# A nanobody against a Leptospira WGR domain protein, mutation by mutation

The target is a WGR domain protein from Leptospira, and the binder is a nanobody. Residues are numbered sequentially along each chain.

Target sequence: MKHYLTFQDDKSDKFWQIEVSENSFTVTYGKTGTSGQTQIKTFDDKEICLKEAKKLLSEKLKKGYVETDPPISSTSSDSSKKKTQLPQKLLFLKQNQK

Starting nanobody: QVQLVESGGGLVQAGGSLRLSCAASGRTIDDDTIGWFRQAPGKERDIVAAISGSGSYIYYADSVKGRFTISRDNAKNTVYLQMNSLKPEDTAVYYCNAENDSGYGPSEYDSWGQGTQVTVSS

The two are predicted to dock like this:
């Protein structure tokens, strides 16, 4: 399950994306054109994960987001110019349980 | 980080009215879509209404259309929910949520206030 949403008006131009993989979902959101922020939630059961992901999607649609195609990263056929992959990005996850 | 405080709940007879307030502190919410949600006992939290930062987009759940009005006063950093013609099925705790803070549903990810209780007697 993967959905990419946008919201755009005279004050806002922002995106929201959710992707379900097994028993986790990943949400990425922010202003269009920025990297945004990423949050990951893991569940004991992939059926519960999918249910919670669908609930979040429904709430975003009701807030006026519309589903669009995700932006396609340009990829040249010249592989000799590939950027070095970072093995780890520092993810500042808001997963702290309080 | 934004803090939201809901107020204006109470006990009211069916057919009555209440106005809820969602006062924000910590940052301005002028650009945020603000949603009102409610949770009745034993039920999941459901979105009731939402208003975009500009006010150009407004959503109402079908169960409240024509009875509830959402509005915002950006000078006071506050969003309102005017609830008219209240019914017993409107009984719930009402919460507001600012988009882009961490509010992605009813989970612990979200920054939600304490809520304000609305009780509608028949």
């Amino acid at each position: 399950m993967k959905h990419y949403l946008t919201f755009q008006d005279d004050k806002s131009d922002k995106f929201w994306q959710i992707e379900v993989s097994e028993n986790s979902f990943t949400v990425t959101y922010g202003k269009t054109g920025t990297s945004g922020q990423t949050q990951i939630k893991t569940f004991d059961d992939k059926e519960i994960c999918l249910k919670e992901a669908k609930k979040l999607l429904s709430e975003k649609l009701k807030k006026g987001y519309v589903e669009t195609d995700p932006p396609i990263s340009s990829t040249s056929s010249d592989s000799s110019k590939k950027k070095t992959q970072l093995p780890q990005k520092l993810l500042f996850l808001k997963q702290n349980q309080k | 980080q934004v803090q939201l405080v809901e107020s204006g709940g109470g006990l009211v007879q069916a057919g009555g009215s209440l106005r809820l307030s969602c006062a924000a502190s910590g940052r301005t919410i002028d650009d945020d879509t603000i949603g009102w949600f409610r949770q009745a006992p034993g039920k999941e939290r459901d979105i009731v209404a939402a208003i975009s930062g500009s006010g150009s987009y407004i959503y109402y759940a079908d169960s409240v259309k024509g009875r509830f009005t959402i509005s915002r006063d950006n000078a006071k950093n506050t969003v309102y929910l005017q609830m008219n013609s209240l019914k017993p099925e409107d009984t719930a705790v009402y919460y507001c949520n600012a988009e882009n803070d961490s509010g992605y549903g009813p989970s612990e990810y979200d920054s939600w206030g304490q809520g304000t209780q609305v009780t509608v007697s028949s």

Every structure and every binding outcome described here is a computer prediction; nothing was measured in a laboratory.

## CDR3 beside Lys14

Problem: In the starting design, the binder's Asn100, in CDR3, makes only slight contact with target Lys14. What does Asn100Asp do?

Solution: The variant comes out ahead in the prediction and becomes the working design. Asp100 now forms a hydrogen bond to Lys14 through its backbone. Nearby, binder Asp101 gains a salt bridge with target Lys31, while binder Asn97 loses its hydrogen bond to target Lys63. A likely reason is that added negative charge suits a surface this rich in lysine.

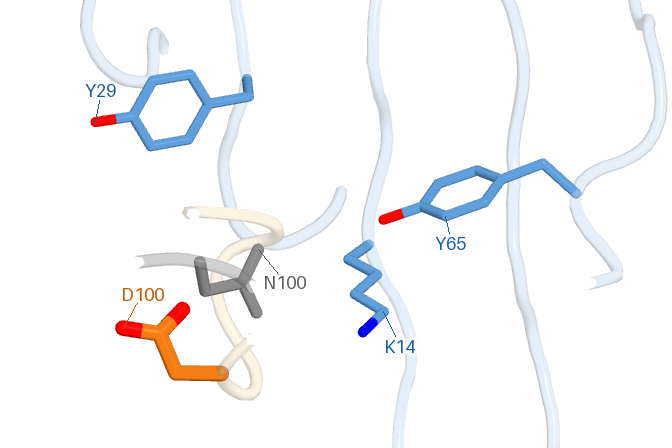
Asn100Asp in the binder, with the old side chain in gray, the new one in orange and target residues Lys14, Tyr29 and Tyr65 in blue. In every panel, a dashed line is a polar contact in that particular model; the text counts only contacts that most of the models share.

## CDR1 and the far end of CDR3

Problem: Binder Asp30, in CDR1, lightly touches target Lys11. In CDR3, Glu108 packs against target Leu56 and forms a salt bridge with Lys60, while Tyr109 rests on Val27 and Gln39. How does Asp30Ser/Glu108Asp/Tyr109Gly fare?

Solution: This variant is expected to be a weaker binder, so the working design stays as it was. Ser30 gains a backbone hydrogen bond to Lys11, but Asp108 sits near the like charge of target Glu59, and Gly109 has no steady contact. The lost salt bridge may contribute, though three mutations made together can't be separated.

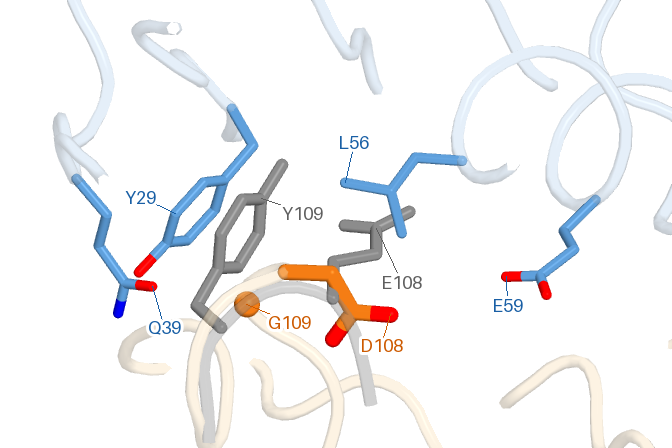
Glu108Asp and Tyr109Gly, with the earlier binder laid onto the new pose and target residues Tyr29, Gln39, Leu56 and Glu59 shown.

Problem: What if the same two CDR3 mutations come with a change at Pro106, which has no steady target contact, and Asp30 is left alone? The variant is Pro106Gly/Glu108Asp/Tyr109Gly.

Solution: It comes out ahead in the prediction, and all three mutations are carried forward with Asp100. The binder settles into a shifted pose. Asp108 still packs on target Leu56 and now makes a backbone hydrogen bond to Trp16, while Gly106 and Gly109 touch the target only lightly. Binder Glu99 gives up salt bridges with Lys60 and Lys63 but packs on Lys14, and Asn97 regains its bond to Lys63. Glycine is more flexible than proline, which may help the loop resettle, but the trio shares the credit.

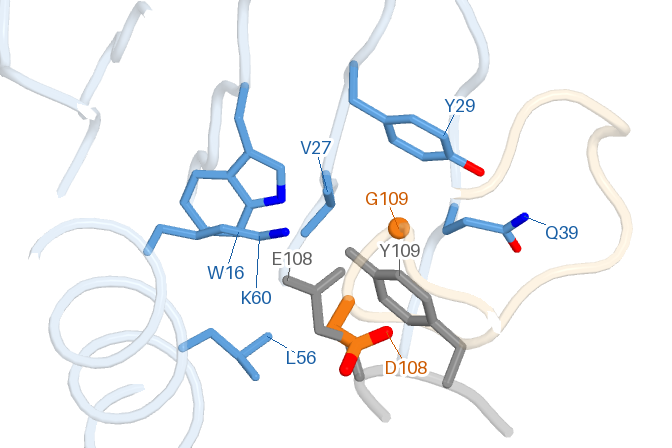
Pro106Gly/Glu108Asp/Tyr109Gly, seen at Glu108Asp and Tyr109Gly, near target residues Trp16, Val27, Tyr29, Gln39, Leu56 and Lys60.

Problem: Binder Ser107 packs against target Lys41. Asp30 still brushes Lys11, and Gly109 lies lightly against Val27 and Tyr29. Does Asp30Ser/Ser107Leu/Gly109Asp improve on this?

Solution: The combination is expected to reduce affinity, and none of it is kept. Leu107 covers more of the target, reaching Phe25, Val27, Gln39 and Lys41, yet Ser30 and Asp109 find no steady partner. The pose shifts, and binder Asp100 loses its contacts with target Tyr29. That loss may outweigh the extra greasy packing, though the three mutations can't be judged singly.

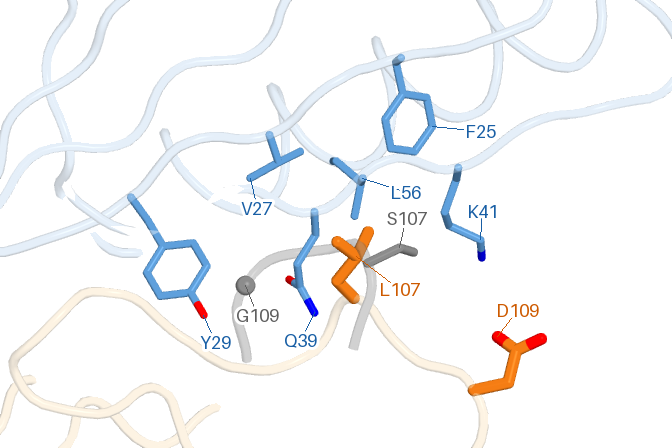
Ser107Leu and Gly109Asp, with target residues Phe25, Val27, Tyr29, Gln39, Lys41 and Leu56 shown.

## Ser107 beside Lys41

Problem: What happens at the same CDR3 position when the side chain is removed altogether, with Ser107Gly alone?

Solution: The mutation is predicted to be very harmful, and Ser107 stays. Gly107 makes a backbone hydrogen bond to target Gln39 but no longer packs on Lys41. Glycine has no side chain to offer there, which probably matters, although one lost contact hardly explains so large a drop.

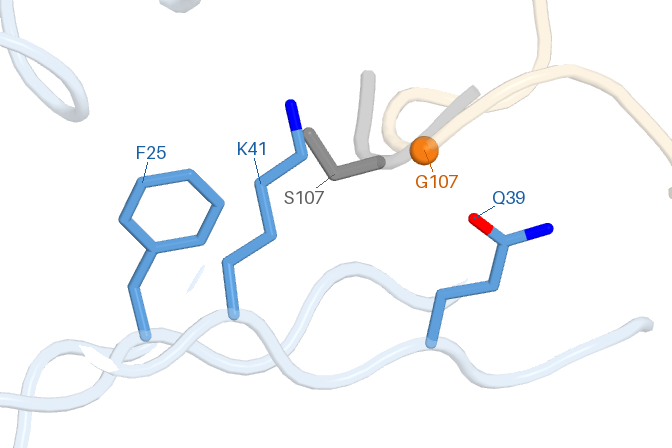
Ser107Gly in the binder, near target residues Phe25, Gln39 and Lys41.

## CDR1, CDR2 and CDR3 together

Problem: Binder Thr33, in CDR1, packs on target Lys63, and binder Tyr59, in CDR2, packs on Lys62. Gly109 remains a light contact. Can Thr33Gln/Tyr59Glu/Gly109Ile make more of these places?

Solution: The variant falls far behind in the prediction and is dropped. Gln33 does reach further, packing on target Phe7 and hydrogen bonding to Lys14 and to the backbone of Lys63. The binder's new Glu59 still packs on Lys62, and Ile109 packs on Gln39. But the pose shifts and Asp100 again loses Tyr29. The bulkier side chains may disturb the fit; which one matters most is unknown.

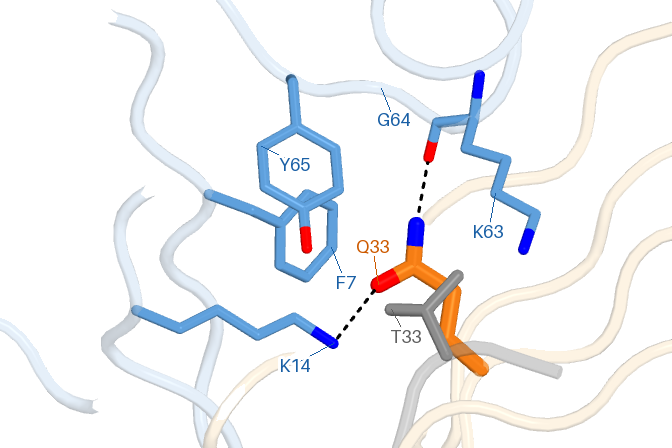
Thr33Gln in CDR1, with target residues Phe7, Lys14, Lys63, Gly64 and Tyr65 shown.

Problem: Tyr59 is tried again, now alongside binder Tyr104, which only grazes target Gln39, and Gly109. How does Tyr59Leu/Tyr104Arg/Gly109Thr do?

Solution: It is expected to be a far weaker binder, and the working design is unchanged. The model can't place this variant reliably on the target, so there are no new contacts to interpret. Arginine's positive charge may be unwelcome near so many lysines, but the three mutations can't be told apart.

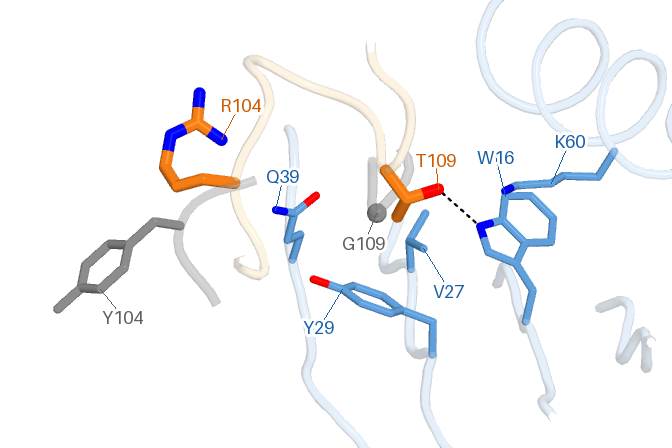
Gly109Thr and Tyr104Arg, with target residues Trp16, Val27, Tyr29, Gln39 and Lys60 shown.

## Along CDR3

Problem: Ser107 packs on target Lys41. Could a large aromatic ring do more there, as in Ser107Trp?

Solution: This variant comes out behind in the prediction, and serine remains. Trp107 packs on target Val27, Gln39 and Leu56 instead of Lys41, and the pose shifts. The ring is probably too bulky for the loop's preferred position.

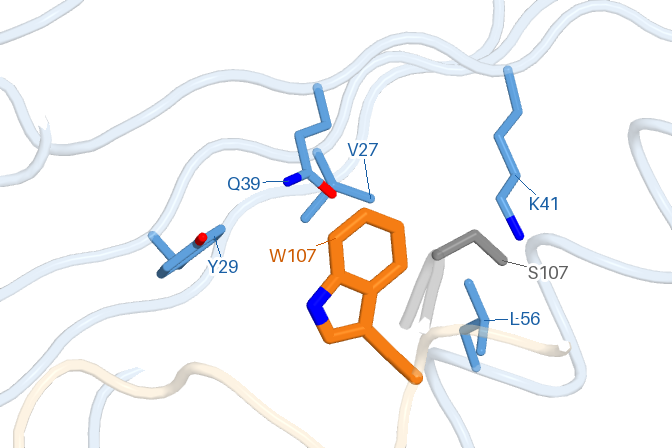
Ser107Trp, with the earlier binder laid onto the new pose and target residues Val27, Tyr29, Gln39, Lys41 and Leu56 shown.

Problem: Binder Asn97 hydrogen bonds to target Lys63. Would a full negative charge serve better, as in Asn97Asp?

Solution: The mutation is expected to reduce affinity sharply, so Asn97 is retained. Asp97 does form a salt bridge with Lys63, but the pose shifts, and binder Glu99, Gly103 and Ser107 lose contacts with Lys14, Gln39 and Lys41. The added charge may draw the binder toward Lys63 at the expense of the rest of the loop.

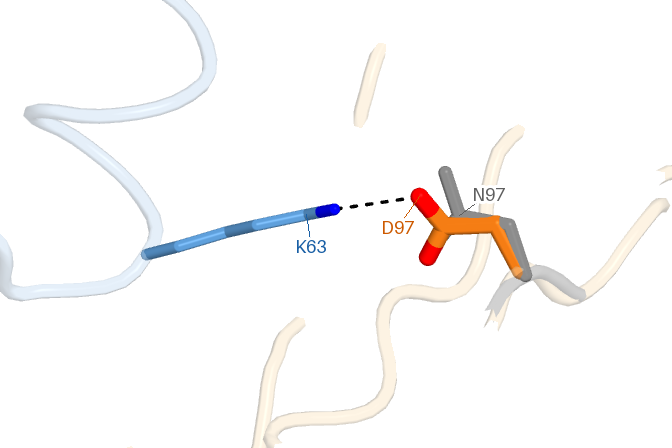
Asn97Asp beside target Lys63, with the earlier binder laid onto the new pose.

Problem: Binder Glu99 packs on target Lys14, forms a salt bridge with it, and hydrogen bonds to Tyr65. What does a greasy side chain do in its place, with Glu99Ile?

Solution: It is predicted to be severely harmful, and Glu99 stays. The model finds no reliable pose for the variant. Isoleucine carries no charge to pair with lysine, which is the likeliest cause.

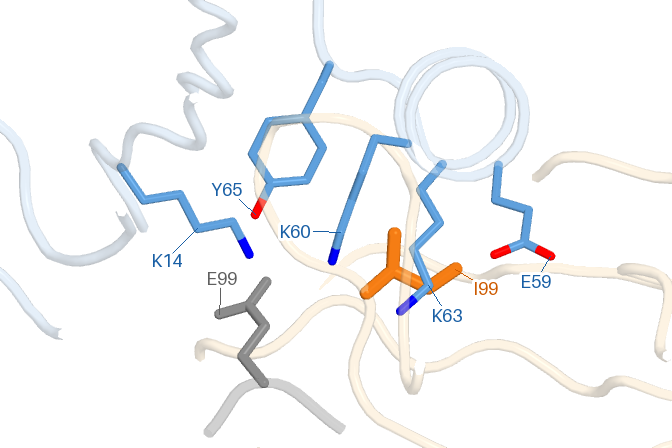
Glu99Ile, with the variant laid onto the earlier design's pose near target residues Lys14, Glu59, Lys60, Lys63 and Tyr65.

Problem: Binder Gly103 makes a backbone hydrogen bond to target Gln39. What does Gly103Gln change?

Solution: The variant is expected to be a weaker binder and is not adopted. Gln103 only skims target Gln37 and Gln39, and the backbone bond is gone. A long side chain may hold the loop's backbone away from the target.

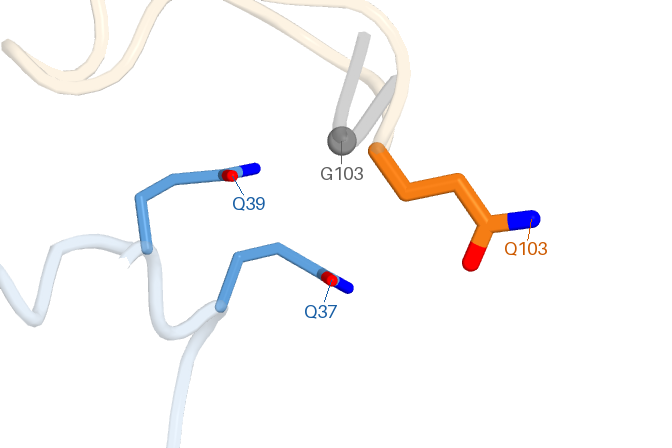
Gly103Gln, with the earlier binder laid onto the new pose next to target residues Gln37 and Gln39.

Problem: In the working design, binder Asp100 hydrogen bonds to target Tyr29 and packs on it. Does the charge matter, or will the similarly sized Asp100Asn do?

Solution: Asparagine comes out behind in the prediction, so Asp100 is kept. Asn100 still packs on Tyr29 but loses the hydrogen bond. Binder Glu99 regains salt bridges with Lys60 and Lys63, evidently without making up the difference. The lost negative charge is a plausible reason, in line with the earlier change from asparagine to aspartate.

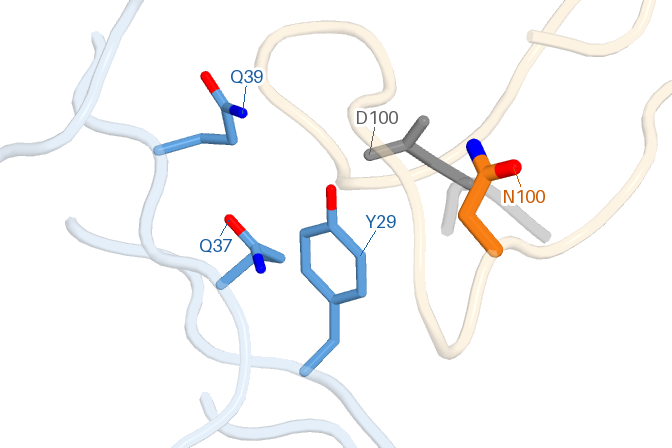
Asp100Asn in the binder, with target residues Tyr29, Gln37 and Gln39 shown.

## One position in each loop

Problem: Binder Asp31, in CDR1, packs on target Lys11. Ser52, in CDR2, packs on Phe7, and Gly106, in CDR3, slightly touches Gln39. What comes of Asp31Glu/Ser52Asp/Gly106Leu?

Solution: The variant is expected to be a much weaker binder, and all three positions revert. It has no dependable pose, so the contacts can't show why. A charged aspartate beside target Phe7 is one possible culprit among the three.

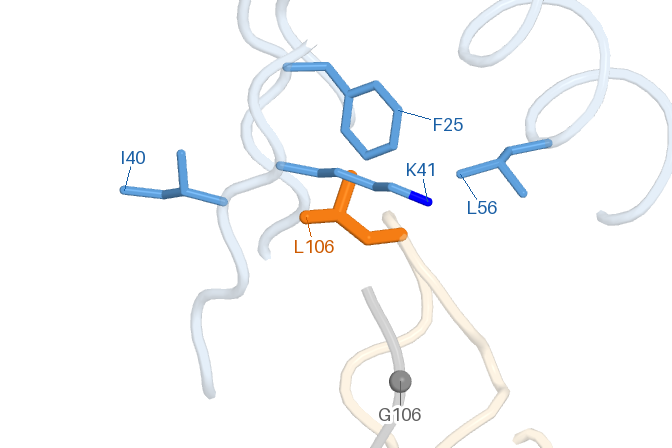
Gly106Leu, with the variant laid onto the earlier design's pose near target residues Phe25, Ile40, Lys41 and Leu56.

## Gly103 beside Gln39

Problem: Is a smaller side chain than glutamine tolerated where binder Gly103 bonds to target Gln39? The variant is Gly103Thr.

Solution: It falls far behind in the prediction, and glycine remains. Thr103 only grazes target Lys31, and the backbone bond to Gln39 is lost. So are Asp100's packing on Tyr29 and Ser107's on Lys41. Even a modest side chain may be too much at this point.

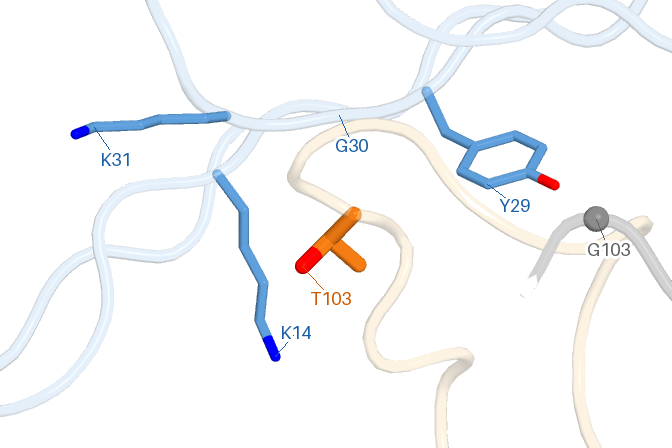
Gly103Thr, with the earlier binder laid onto the new pose and target residues Lys14, Tyr29, Gly30 and Lys31 shown.

## CDR2 beside Asp9

Problem: Binder Ser54, in CDR2, hydrogen bonds to target Asp9. What does the slightly larger Ser54Thr bring?

Solution: The mutation is predicted to be harmless, with no clear gain, so the working design stands. Thr54 keeps the bond to Asp9 and also packs on Lys11. Threonine has the same hydroxyl group as serine, which probably explains the tie.

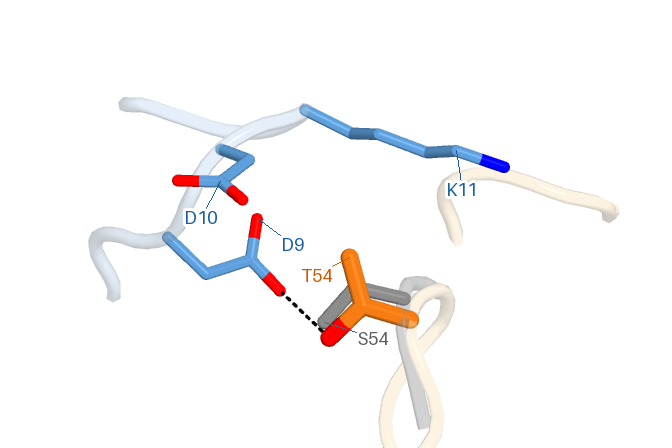
Ser54Thr in CDR2, with target residues Asp9, Asp10 and Lys11 shown.

## CDR3 beside Leu56, and light contacts elsewhere

Problem: Binder Tyr104 and Gly105 lightly touch target Gln39. Asp108 makes a backbone hydrogen bond to Trp16 and packs on Leu56. What does Tyr104Arg/Gly105Pro/Asp108Gly do?

Solution: The trio is expected to reduce affinity and isn't carried forward. Arg104 and Gly108 both make backbone hydrogen bonds to Gln39, and Gly108 keeps the one to Trp16, but the packing on Leu56 disappears. Binder Glu99 and Asp100 also lose packing on Lys14 and Tyr29. Losing a negative side chain and adding a positive one probably suits this lysine-rich target poorly, though the shares are unknown.

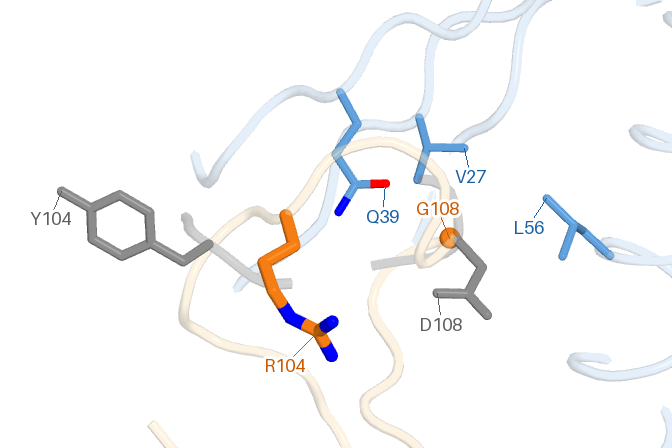
Asp108Gly and Tyr104Arg, with target residues Val27, Gln39 and Leu56 shown.

Problem: Binder Asp30 brushes target Lys11, Tyr59 packs on Lys62, and Gly106 lightly touches Gln39. Does Asp30Val/Tyr59His/Gly106Asn alter the balance?

Solution: Taken together, these mutations are predicted to be harmless, and the working design is left as it is. Val30, His59 and Asn106 touch the same target residues as before, much as their predecessors did. Histidine is also aromatic, which may be why it can stand in for tyrosine.

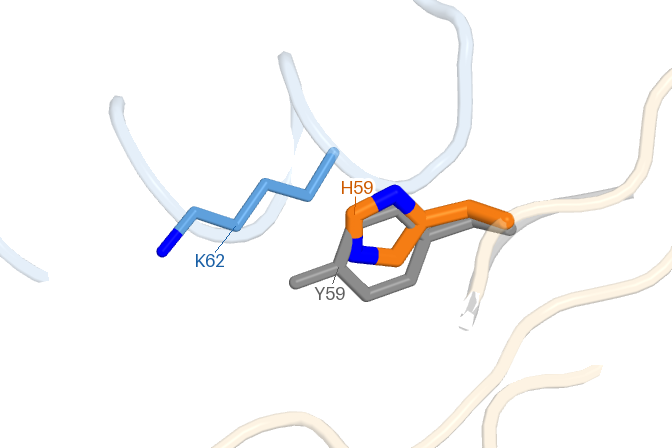
Tyr59His in CDR2, packing near target Lys62.

## The best design

The best design overall is the starting nanobody with Asn100Asp/Pro106Gly/Glu108Asp/Tyr109Gly. It is predicted to bind far better than the start, in a pose the model holds with confidence.

Final nanobody: QVQLVESGGGLVQAGGSLRLSCAASGRTIDDDTIGWFRQAPGKERDIVAAISGSGSYIYYADSVKGRFTISRDNAKNTVYLQMNSLKPEDTAVYYCNAEDDSGYGGSDGDSWGQGTQVTVSS

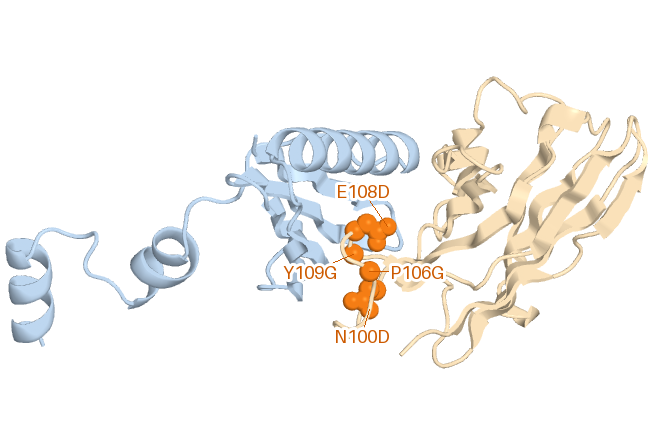
The whole final complex, with the target in pale blue, the binder in pale orange and the side chains that differ from the start as orange spheres.

## What this target wants from a binder

The predictions favor negative charge placed with care against the target's lysines. Binder position 99 wants glutamate, facing Lys14, and position 100 wants aspartate, beside Tyr29. More charge isn't automatically better: at position 97, neutral asparagine is favored over aspartate.

CDR3 also needs small residues. Position 103 favors glycine, and position 107 favors serine over glycine or tryptophan; leucine there failed only in company. Flexible glycines at 106 and 109 belong to a successful set, but their separate value is unproven. Aspartate at 108 was likewise tested only in combination.

In CDR2, a small hydroxyl side chain at 54 suits Asp9, and an aromatic one at 59 appears adequate against Lys62. Framework Phe37, Glu44 and Ile47, along with CDR2 Tyr57, also line the modelled interface on the helix side, but no variant tested them.

What the predictions advise against is bulk at 103, loss of charge at 99 or 100, and judging a mutation by its new contacts alone: several variants gained contacts yet are expected to bind less well.